# Side-chain swaps in a minibinder against RsfS

A phenylalanine in a loop of the ribosomal silencing factor RsfS, from a Chloroflexota bacterium, presents its ring to two helices of an 84-residue minibinder. All structures and binding changes described here are computed, not measured.

Target sequence: MSTNSELNNSDLLLNANIDIAHNAVDILADRQVSDIVLLDLTELSAFADYFVIGTVDNIRQARAVIDSIQKNLQINGTRIRPEGDPESGWVLMDTQDGLIIHLFSLDTRYHYDLEGLWSHGKEIVRVQ

Starting binder: QNRPEEVTQEGLDYYDRIIKEYGDDPLIVAYVKFLKKLFIEWVEKLLNHLDNEEMIYILISSAFRRGKQYVDHIIEIRKKLKNQ

The two are predicted to dock like this:
């Protein structure tokens, strides 16, 4: 096998830019999203590097957050499409760069407990 | 309908196709087999934890898109190394 002296882990990584994750946290905070968490998943071999999770009070707030992310979070010109449904209480925005943003209603957040599912991830930030 | 089993199978077929297409490069094959294993584990984790079929589909689709990026990345690295 002709490796280039054995590919190391750093050569294989497509690390998301953590600064983009921090920017997402700031956008959510500016929109009064509550209980914002940034999880570092990079040590878990997940298909996501970072989760940003926040609670919205209503559909109007969720839509305002979505609009702010699409306008202000720039990733190689790629447009971030919201998936899921604000009316269902869970919207997902995949940046396609390793960061996934989750907007939950309070009840839906506790029901699914994504933070518990990835509890071995490192909590970098929590904003109440 | 956007069903979790359909996008899962699409992902598995994609990884198998890459393994066959790049069968002469053992590093690509090994890495893509590793990605396929991780994809299966990701899908199983979601199916065991979530009861929302739409969100499971969305999260599997997200993982599949990310996996394709990793495949493109290893192919690019191997291309550069073979040009040296």
């Amino acid at each position: 096998m002709s490796t280039n002296s054995e590919l190391n882990n750093s050569d294989l990584l497509l690390n998301a830019n953590i600064d983009i994750a921090h920017n997402a946290v700031d956008i959510l905070a500016d929109r009064q999203v509550s209980d914002i968490v940034l999880l570092d998943l990079t040590e878990l071999s997940a298909f996501a590097d970072y989760f940003v999770i926040g609670t919205v009070d209503n559909i109007r707030q969720a839509r305002a957050v979505i609009d702010s992310i699409q306008k202000n979070l720039q990733i190689n010109g790629t447009r971030i499409r919201p998936e899921g449904d604000p009316e269902s209480g869970w919207v997902l925005m995949d940046t396609q760069d390793g960061l996934i943003i989750h907007l939950f209603s309070l009840d839906t957040r506790y029901h699914y407990d994504l933070e518990g599912l990835w509890s071995h991830g490192k909590e970098i930030v929590r904003v109440q | 309908q956007n069903r979790p089993e359909e996008v899962t199978q699409e992902g598995l077929d994609y990884y198998d196709r890459i393994i066959k297409e790049y069968g002469d490069d053992p590093l690509i094959v090994a890495y893509v087999k590793f990605l396929k294993k991780l994809f299966i584990e990701w899908v199983e984790k979601l199916l065991n934890h979530l009861d929302n079929e739409e969100m499971i589909y969305i999260l599997i689709s997200s993982a599949f898109r990310r996996g394709k990026q990793y495949v493109d990345h290893i192919i690019e690295i191997r291309k550069k190394l073979k040009n040296q």

That phenylalanine, target F47, meets binder helices 2 and 3, while the loop joining them reaches target W90, H111 and Y112. Each round alters the reference, meaning the best design so far, and is judged against it. Swaps always name binder residues.

## Round 1: L35M and R66H

Against the target, L35M with R66H makes for a far worse predicted binder. R66, on helix 3, forms a salt bridge with target D49, hydrogen-bonds to the target's L14 backbone and lies against L14 and F47; L35, on helix 2, only grazes that ring. The variant cannot be placed reliably. A short, mostly neutral histidine probably substitutes poorly for arginine, though neither swap is isolated.

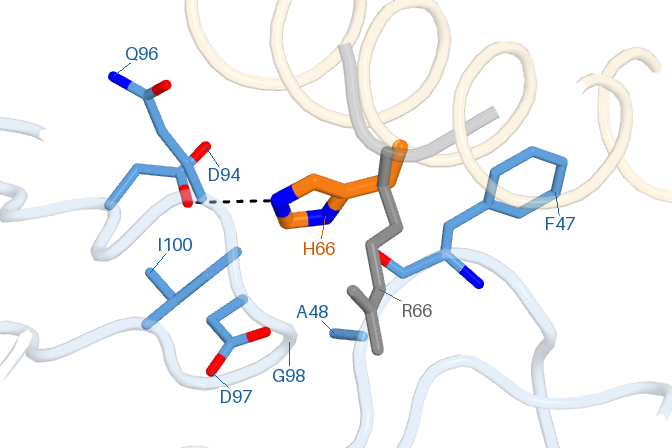
R66H, with the old side chain gray and the new one orange, near target F47, D94 and D97 in blue. Throughout, dashed lines are the polar contacts of just the one model drawn; the text follows the consensus of the predictions, so the two can differ.

## Round 2: L38M and R66Y

When L38M and R66Y enter the binder, predicted affinity falls sharply. L38, on helix 2, originally rests against target S45 and F47, so both swaps disturb contacts with one target loop. No dependable complex emerges to show which matters more.

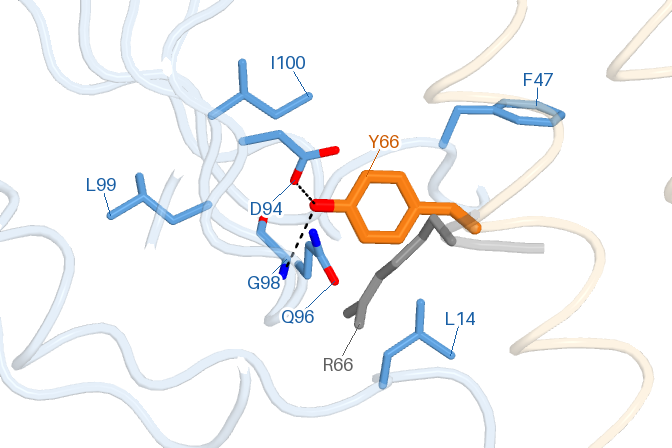
R66Y near target L14, F47 and D94.

## Round 3: D51W

Grafting D51W onto the reference greatly loosens its modelled grip. The binder's loop aspartate hydrogen-bonds to target H111 and Y112, whereas tryptophan merely brushes Y112. Binder K45 also loses its bond to the target's L117 backbone. A small hydrogen-bond acceptor appears to suit this spot better than a bulky ring.

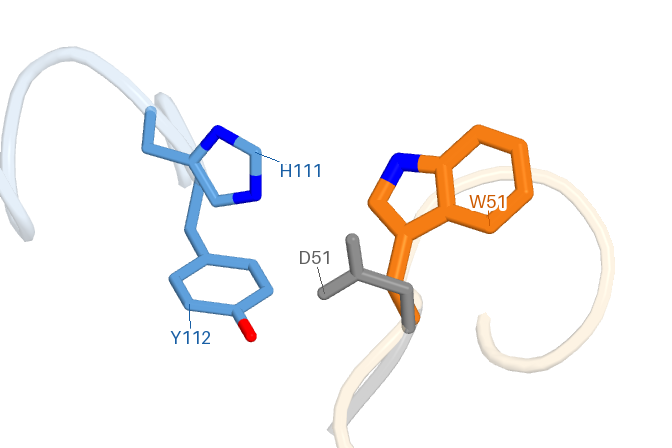
D51W beside target H111 and Y112.

## Round 4: S62E and R78Q

With S62E and R78Q included, the binder is expected to fall far short of the reference. On helix 3, S62 hydrogen-bonds to target D94, and R78 hardly reaches target L7. Glutamate could repel D94, but the variant has no trustworthy docked structure to support that inference.

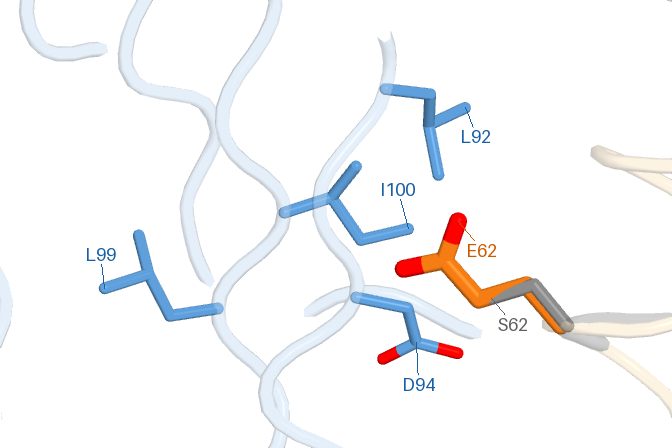
S62E, overlaid on the earlier design's pose, near target L92, D94 and I100.

## Round 5: N52D and K68V

N52D with K68V makes for a worse predicted binder. Loop residue 52 keeps its hydrogen bond and packing with target Y112, and position 68 on helix 3 makes no lasting contact either way. Bonds from binder D51 to target H111 and binder K45 to target L117 disappear, perhaps because adjacent negative charges unsettle the loop.

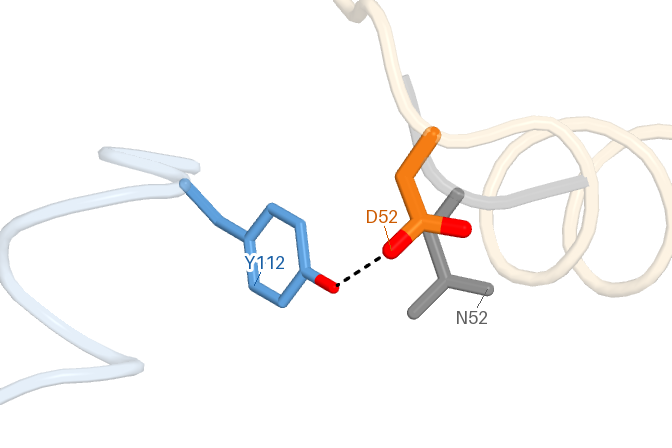
N52D beside target Y112.

## Round 6: L38N and Y70L

Putting L38N and Y70L into the binder raises predicted affinity, and this variant becomes the reference. Residue 38 trades target S45 for A46 while keeping F47; on helix 3, residue 70 trades target L13 for A46 while keeping L14. Binder W42 also gains target A48. The smaller side chains may let the target loop settle closer, although the credit cannot be divided.

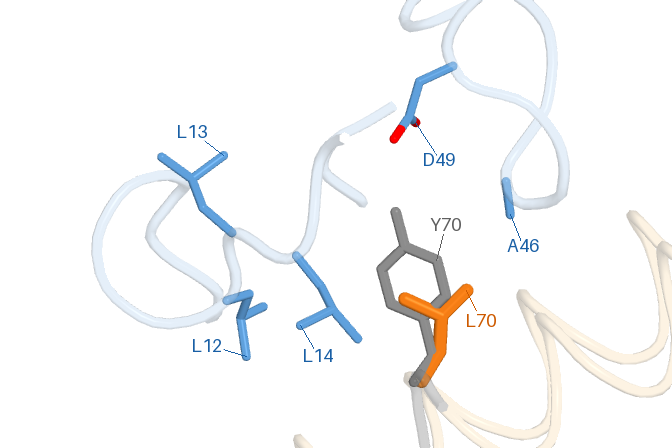
Y70L near target L13, L14 and A46.

## Round 7: Y15F and A63L

Grafting Y15F and A63L onto the reference severely weakens its computed grip. Residue 15, on helix 1, goes from skimming target F47 to resting on it, and residue 63, on helix 3, retains that contact. Binder W42 and F34 gain contacts, while N38 loses target A46. Leucine may crowd a ring that alanine accommodates, so added contact need not mean better fit.

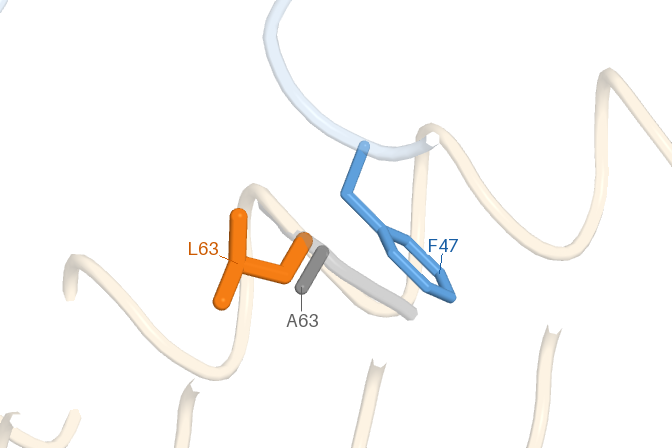
A63L beside target F47.

## Round 8: L27K

As long as L27K is included, the binder is predicted to outbind the reference, so the swap is carried forward. On helix 2, leucine lies against target E6, whereas lysine has no consistent partner. A positive charge may suit the surroundings of that glutamate, but no salt bridge appears.

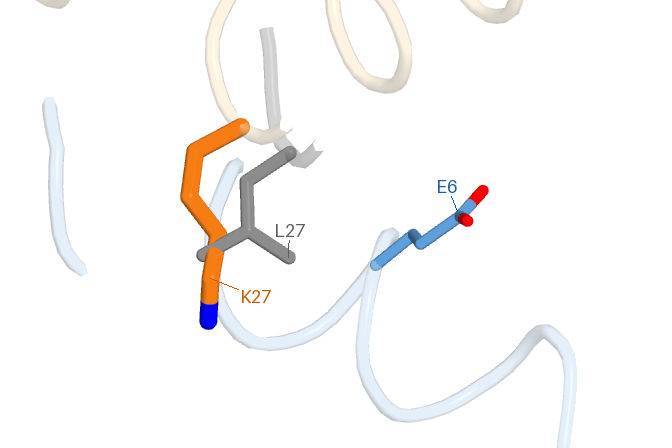
L27K near target E6.

## Round 9: N38D and S62Y

N38D with S62Y yields a worse binder in the prediction. Binder D38 hydrogen-bonds to the target's A46 backbone. Binder Y62 bonds to the target's F47 backbone and touches F47, D94 and I100, but gives up serine's bond to D94. Covering that carboxylate without bonding to it may cost more than the new contacts return.

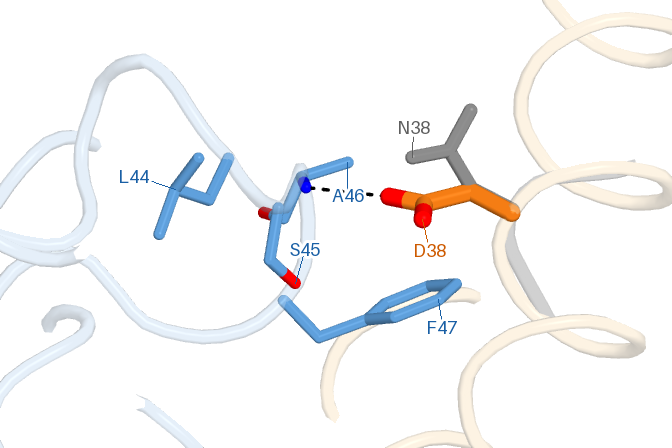
N38D near target S45, A46 and F47.

## Round 10: L50F and I58N

When L50F and I58N are introduced, modelled affinity falls. In the binder loop, F50 adds target L114 and L117 to leucine's partners, W90 and Y112. On helix 3, N58 keeps target E83 but loses L92, and binder N38, W42 and K45 shed interactions too. Either added loop bulk or lost hydrophobic cover could be responsible.

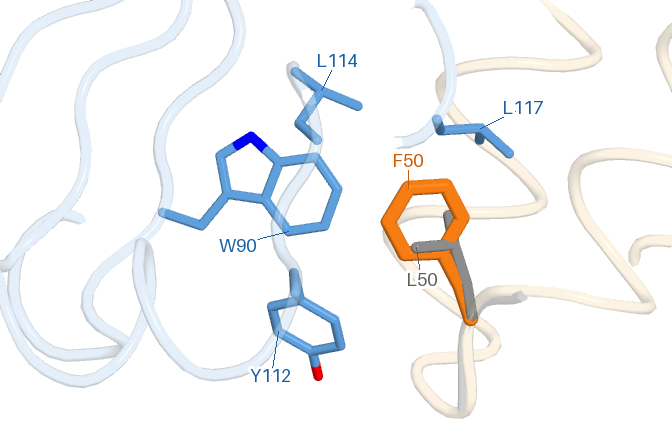
L50F among target W90, Y112, L114 and L117.

## Round 11: F39V and M55I

Adding F39V and M55I to the reference greatly loosens its predicted grip. V39, on helix 2, still meets target F47. On helix 3, methionine spans target G84, W90 and L92, but isoleucine reaches only W90. Both shorter, branched replacements plausibly fill the hydrophobic interface less well.

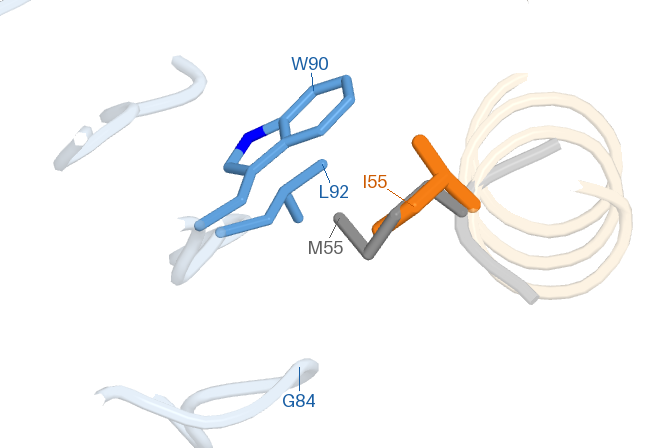
M55I near target G84, W90 and L92.

## Round 12: R66F

Carrying R66F, the binder is expected to underperform the reference by a wide margin, and its placement becomes uncertain. This lone swap isolates position 66. Phenylalanine can reproduce neither the salt bridge to target D49 nor the bond to the target's L14 backbone, suggesting that packing alone is insufficient.

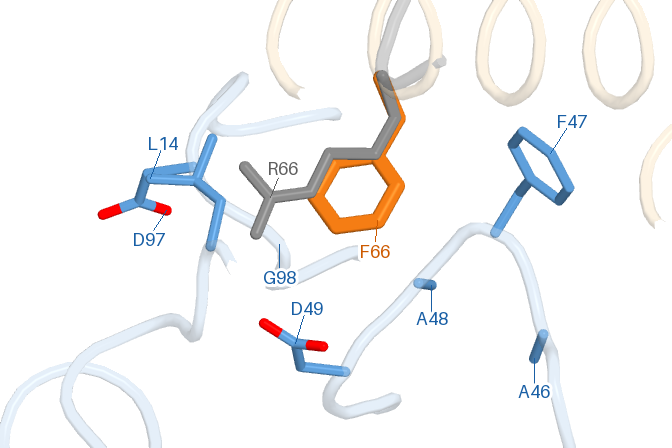
R66F near target L14, F47 and D49.

## Round 13: E54S and R66Y

E54S with R66Y makes for a worse computed binder. Residue 54, on helix 3, loses only a glancing contact with target G84. Unlike in round 2, tyrosine finds a defined position, hydrogen-bonding to target D49 and the L14 backbone. Its hydroxyl may replace part of arginine's role, though it supplies no positive charge.

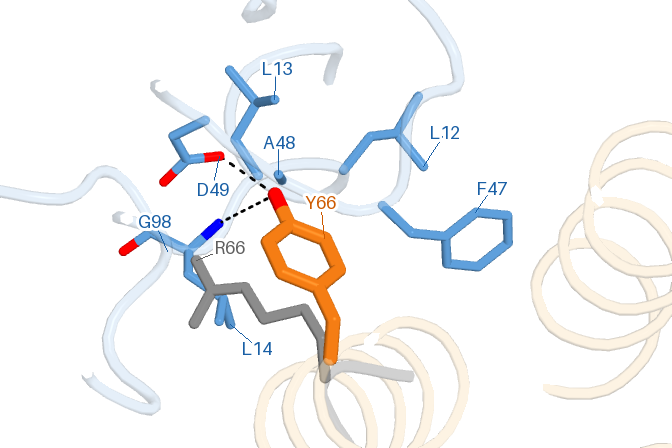
R66Y among target L14, F47, A48, D49 and G98.

## Round 14: K45Y

Once K45Y is in the binder, predicted affinity drops steeply. This helix 2 position retains its bond to the target's L117 backbone but stops lying against L117 and W118. Binder L50 also loses target Y112, and D51 its bond to target H111. Lysine's flexible chain seems to provide a fit that the rigid ring cannot.

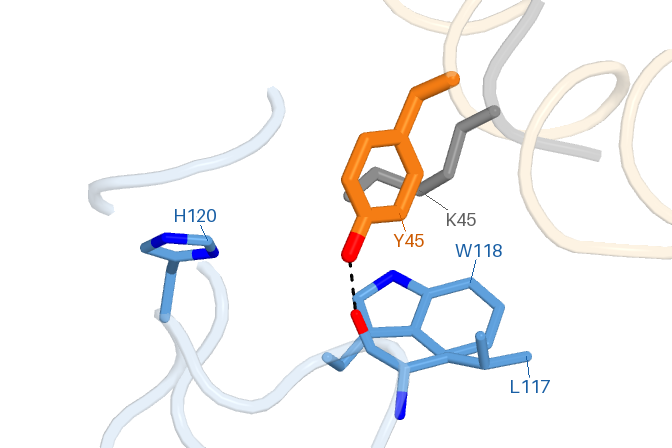
K45Y near target L117, W118 and H120.

## Round 15: Y15K and L35F

Grafting Y15K and L35F onto the reference loosens its modelled grip. Residue 15 gives up its faint touch on target F47, and residue 35 shifts from F47 to target A46, which binder N38 loses. Poorer enclosure of the target ring is a possible cause.

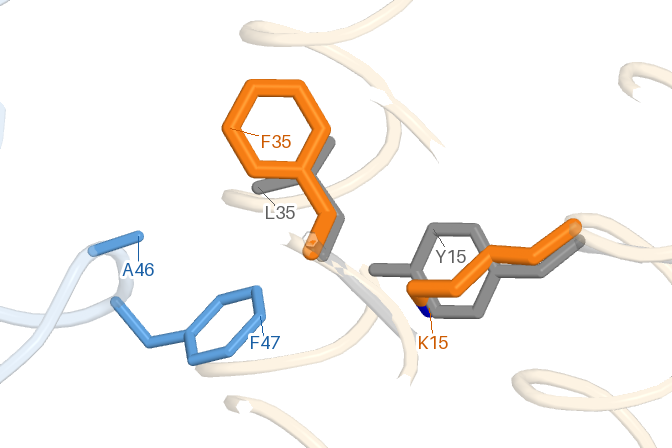
L35F and Y15K near target A46 and F47.

## Round 16: R65I

With R65I included, the binder is predicted to underperform the reference. This helix 3 arginine forms salt bridges with target E83 and D94, whereas isoleucine just grazes target Q96. Lost charge pairing is the likeliest explanation.

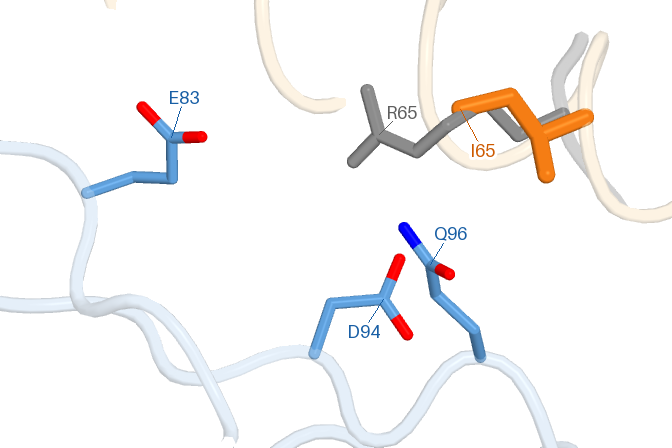
R65I near target E83, D94 and Q96.

## Round 17: H49F

Against the target, H49F makes for an essentially unchanged predicted binder, and the reference stays. Both rings rest on target L117 from helix 2, so histidine's polarity appears to add little here.

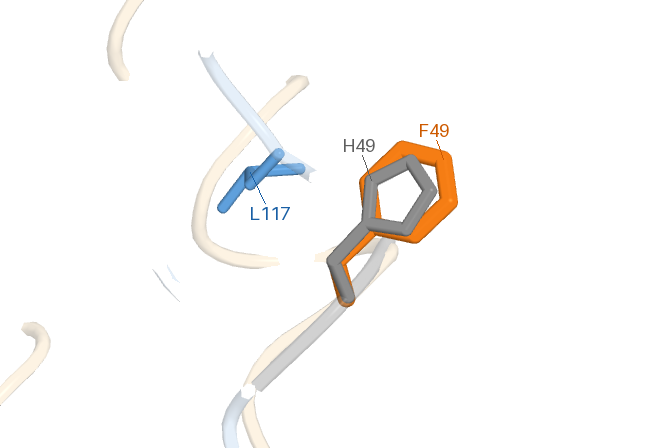
H49F beside target L117.

## Round 18: A30E and N52S

When A30E and N52S go into the binder, computed affinity rises, and both join the reference. Position 30, on helix 2, has no stable target contact before or after. S52 surrenders asparagine's hydrogen bond and most of its contact with target Y112, while binder D51 now nestles against that ring. These contacts do not clearly explain the gain.

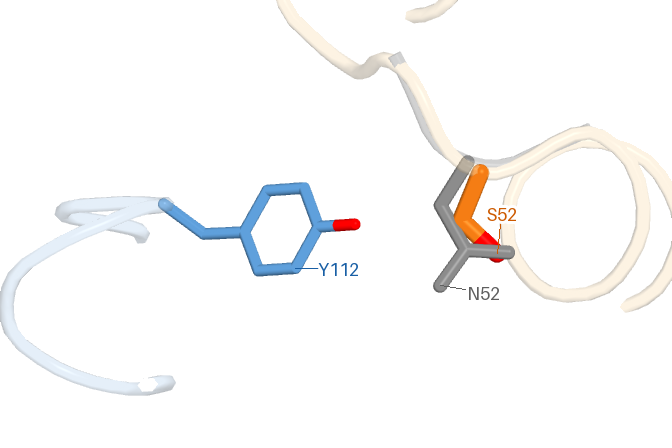
N52S beside target Y112.

## Round 19: I58L and R66A

Grafting I58L and R66A onto the reference greatly weakens its predicted grip. Residue 58 exchanges target L92 for W90. Binder A66 still touches target L14 and F47 but lacks the backbone bond and the salt bridge to target D49. That loss fits the other replacements of R66, although I58L may contribute.

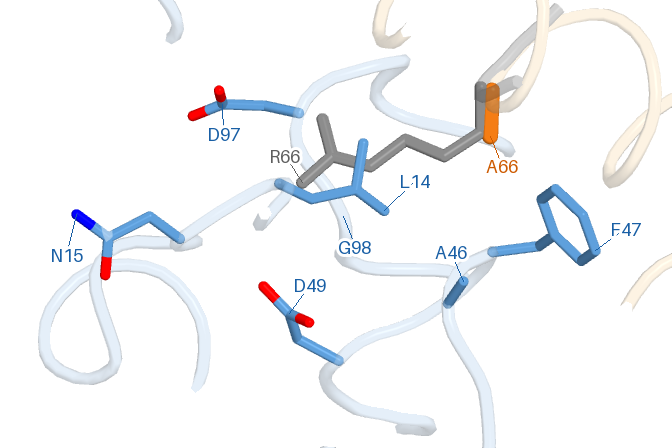
R66A near target L14, F47 and D49.

## The design with L27K, A30E, L38N, N52S and Y70L

The best design is that of round 18, which is predicted to bind far better than the start, through a confidently modelled interface.

Final binder: QNRPEEVTQEGLDYYDRIIKEYGDDPKIVEYVKFLKKNFIEWVEKLLNHLDSEEMIYILISSAFRRGKQLVDHIIEIRKKLKNQ

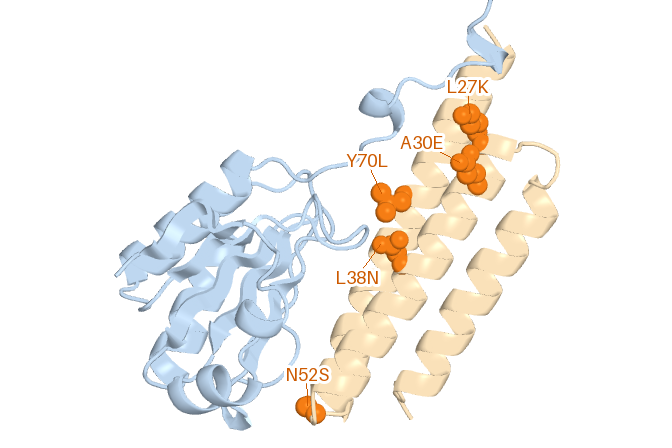
The final complex, with the target pale blue, the binder pale orange and the side chains that differ from the start as orange spheres.

## What RsfS wants from a binder

The predictions favor positive charge opposite the target's acidic residues: binder R66 for target D49 and the L14 backbone, and binder R65 for target E83 and D94. They also favor a small acceptor, binder D51, against target H111 and Y112, and a flexible binder K45 along target L117 and W118. Single swaps support all four choices.

Paired swaps give less certain guidance. Around target F47, the preferred binder keeps L35, F39 and a small A63, with N38 and L70 beside target A46; binder W42 also lies here but is untested. Target W90 and L92 appear to want the aliphatic cover of binder L50, M55 and I58, and target D94 a small donor such as binder S62. At the margins, the predictions favor binder K27, and E30 together with S52.

They disfavor uncharged replacements at binder positions 65 and 66, the aromatic rings tried at 45 and 51 and, more tentatively, extra bulk at 62 and 63 or shorter side chains at 39 and 55.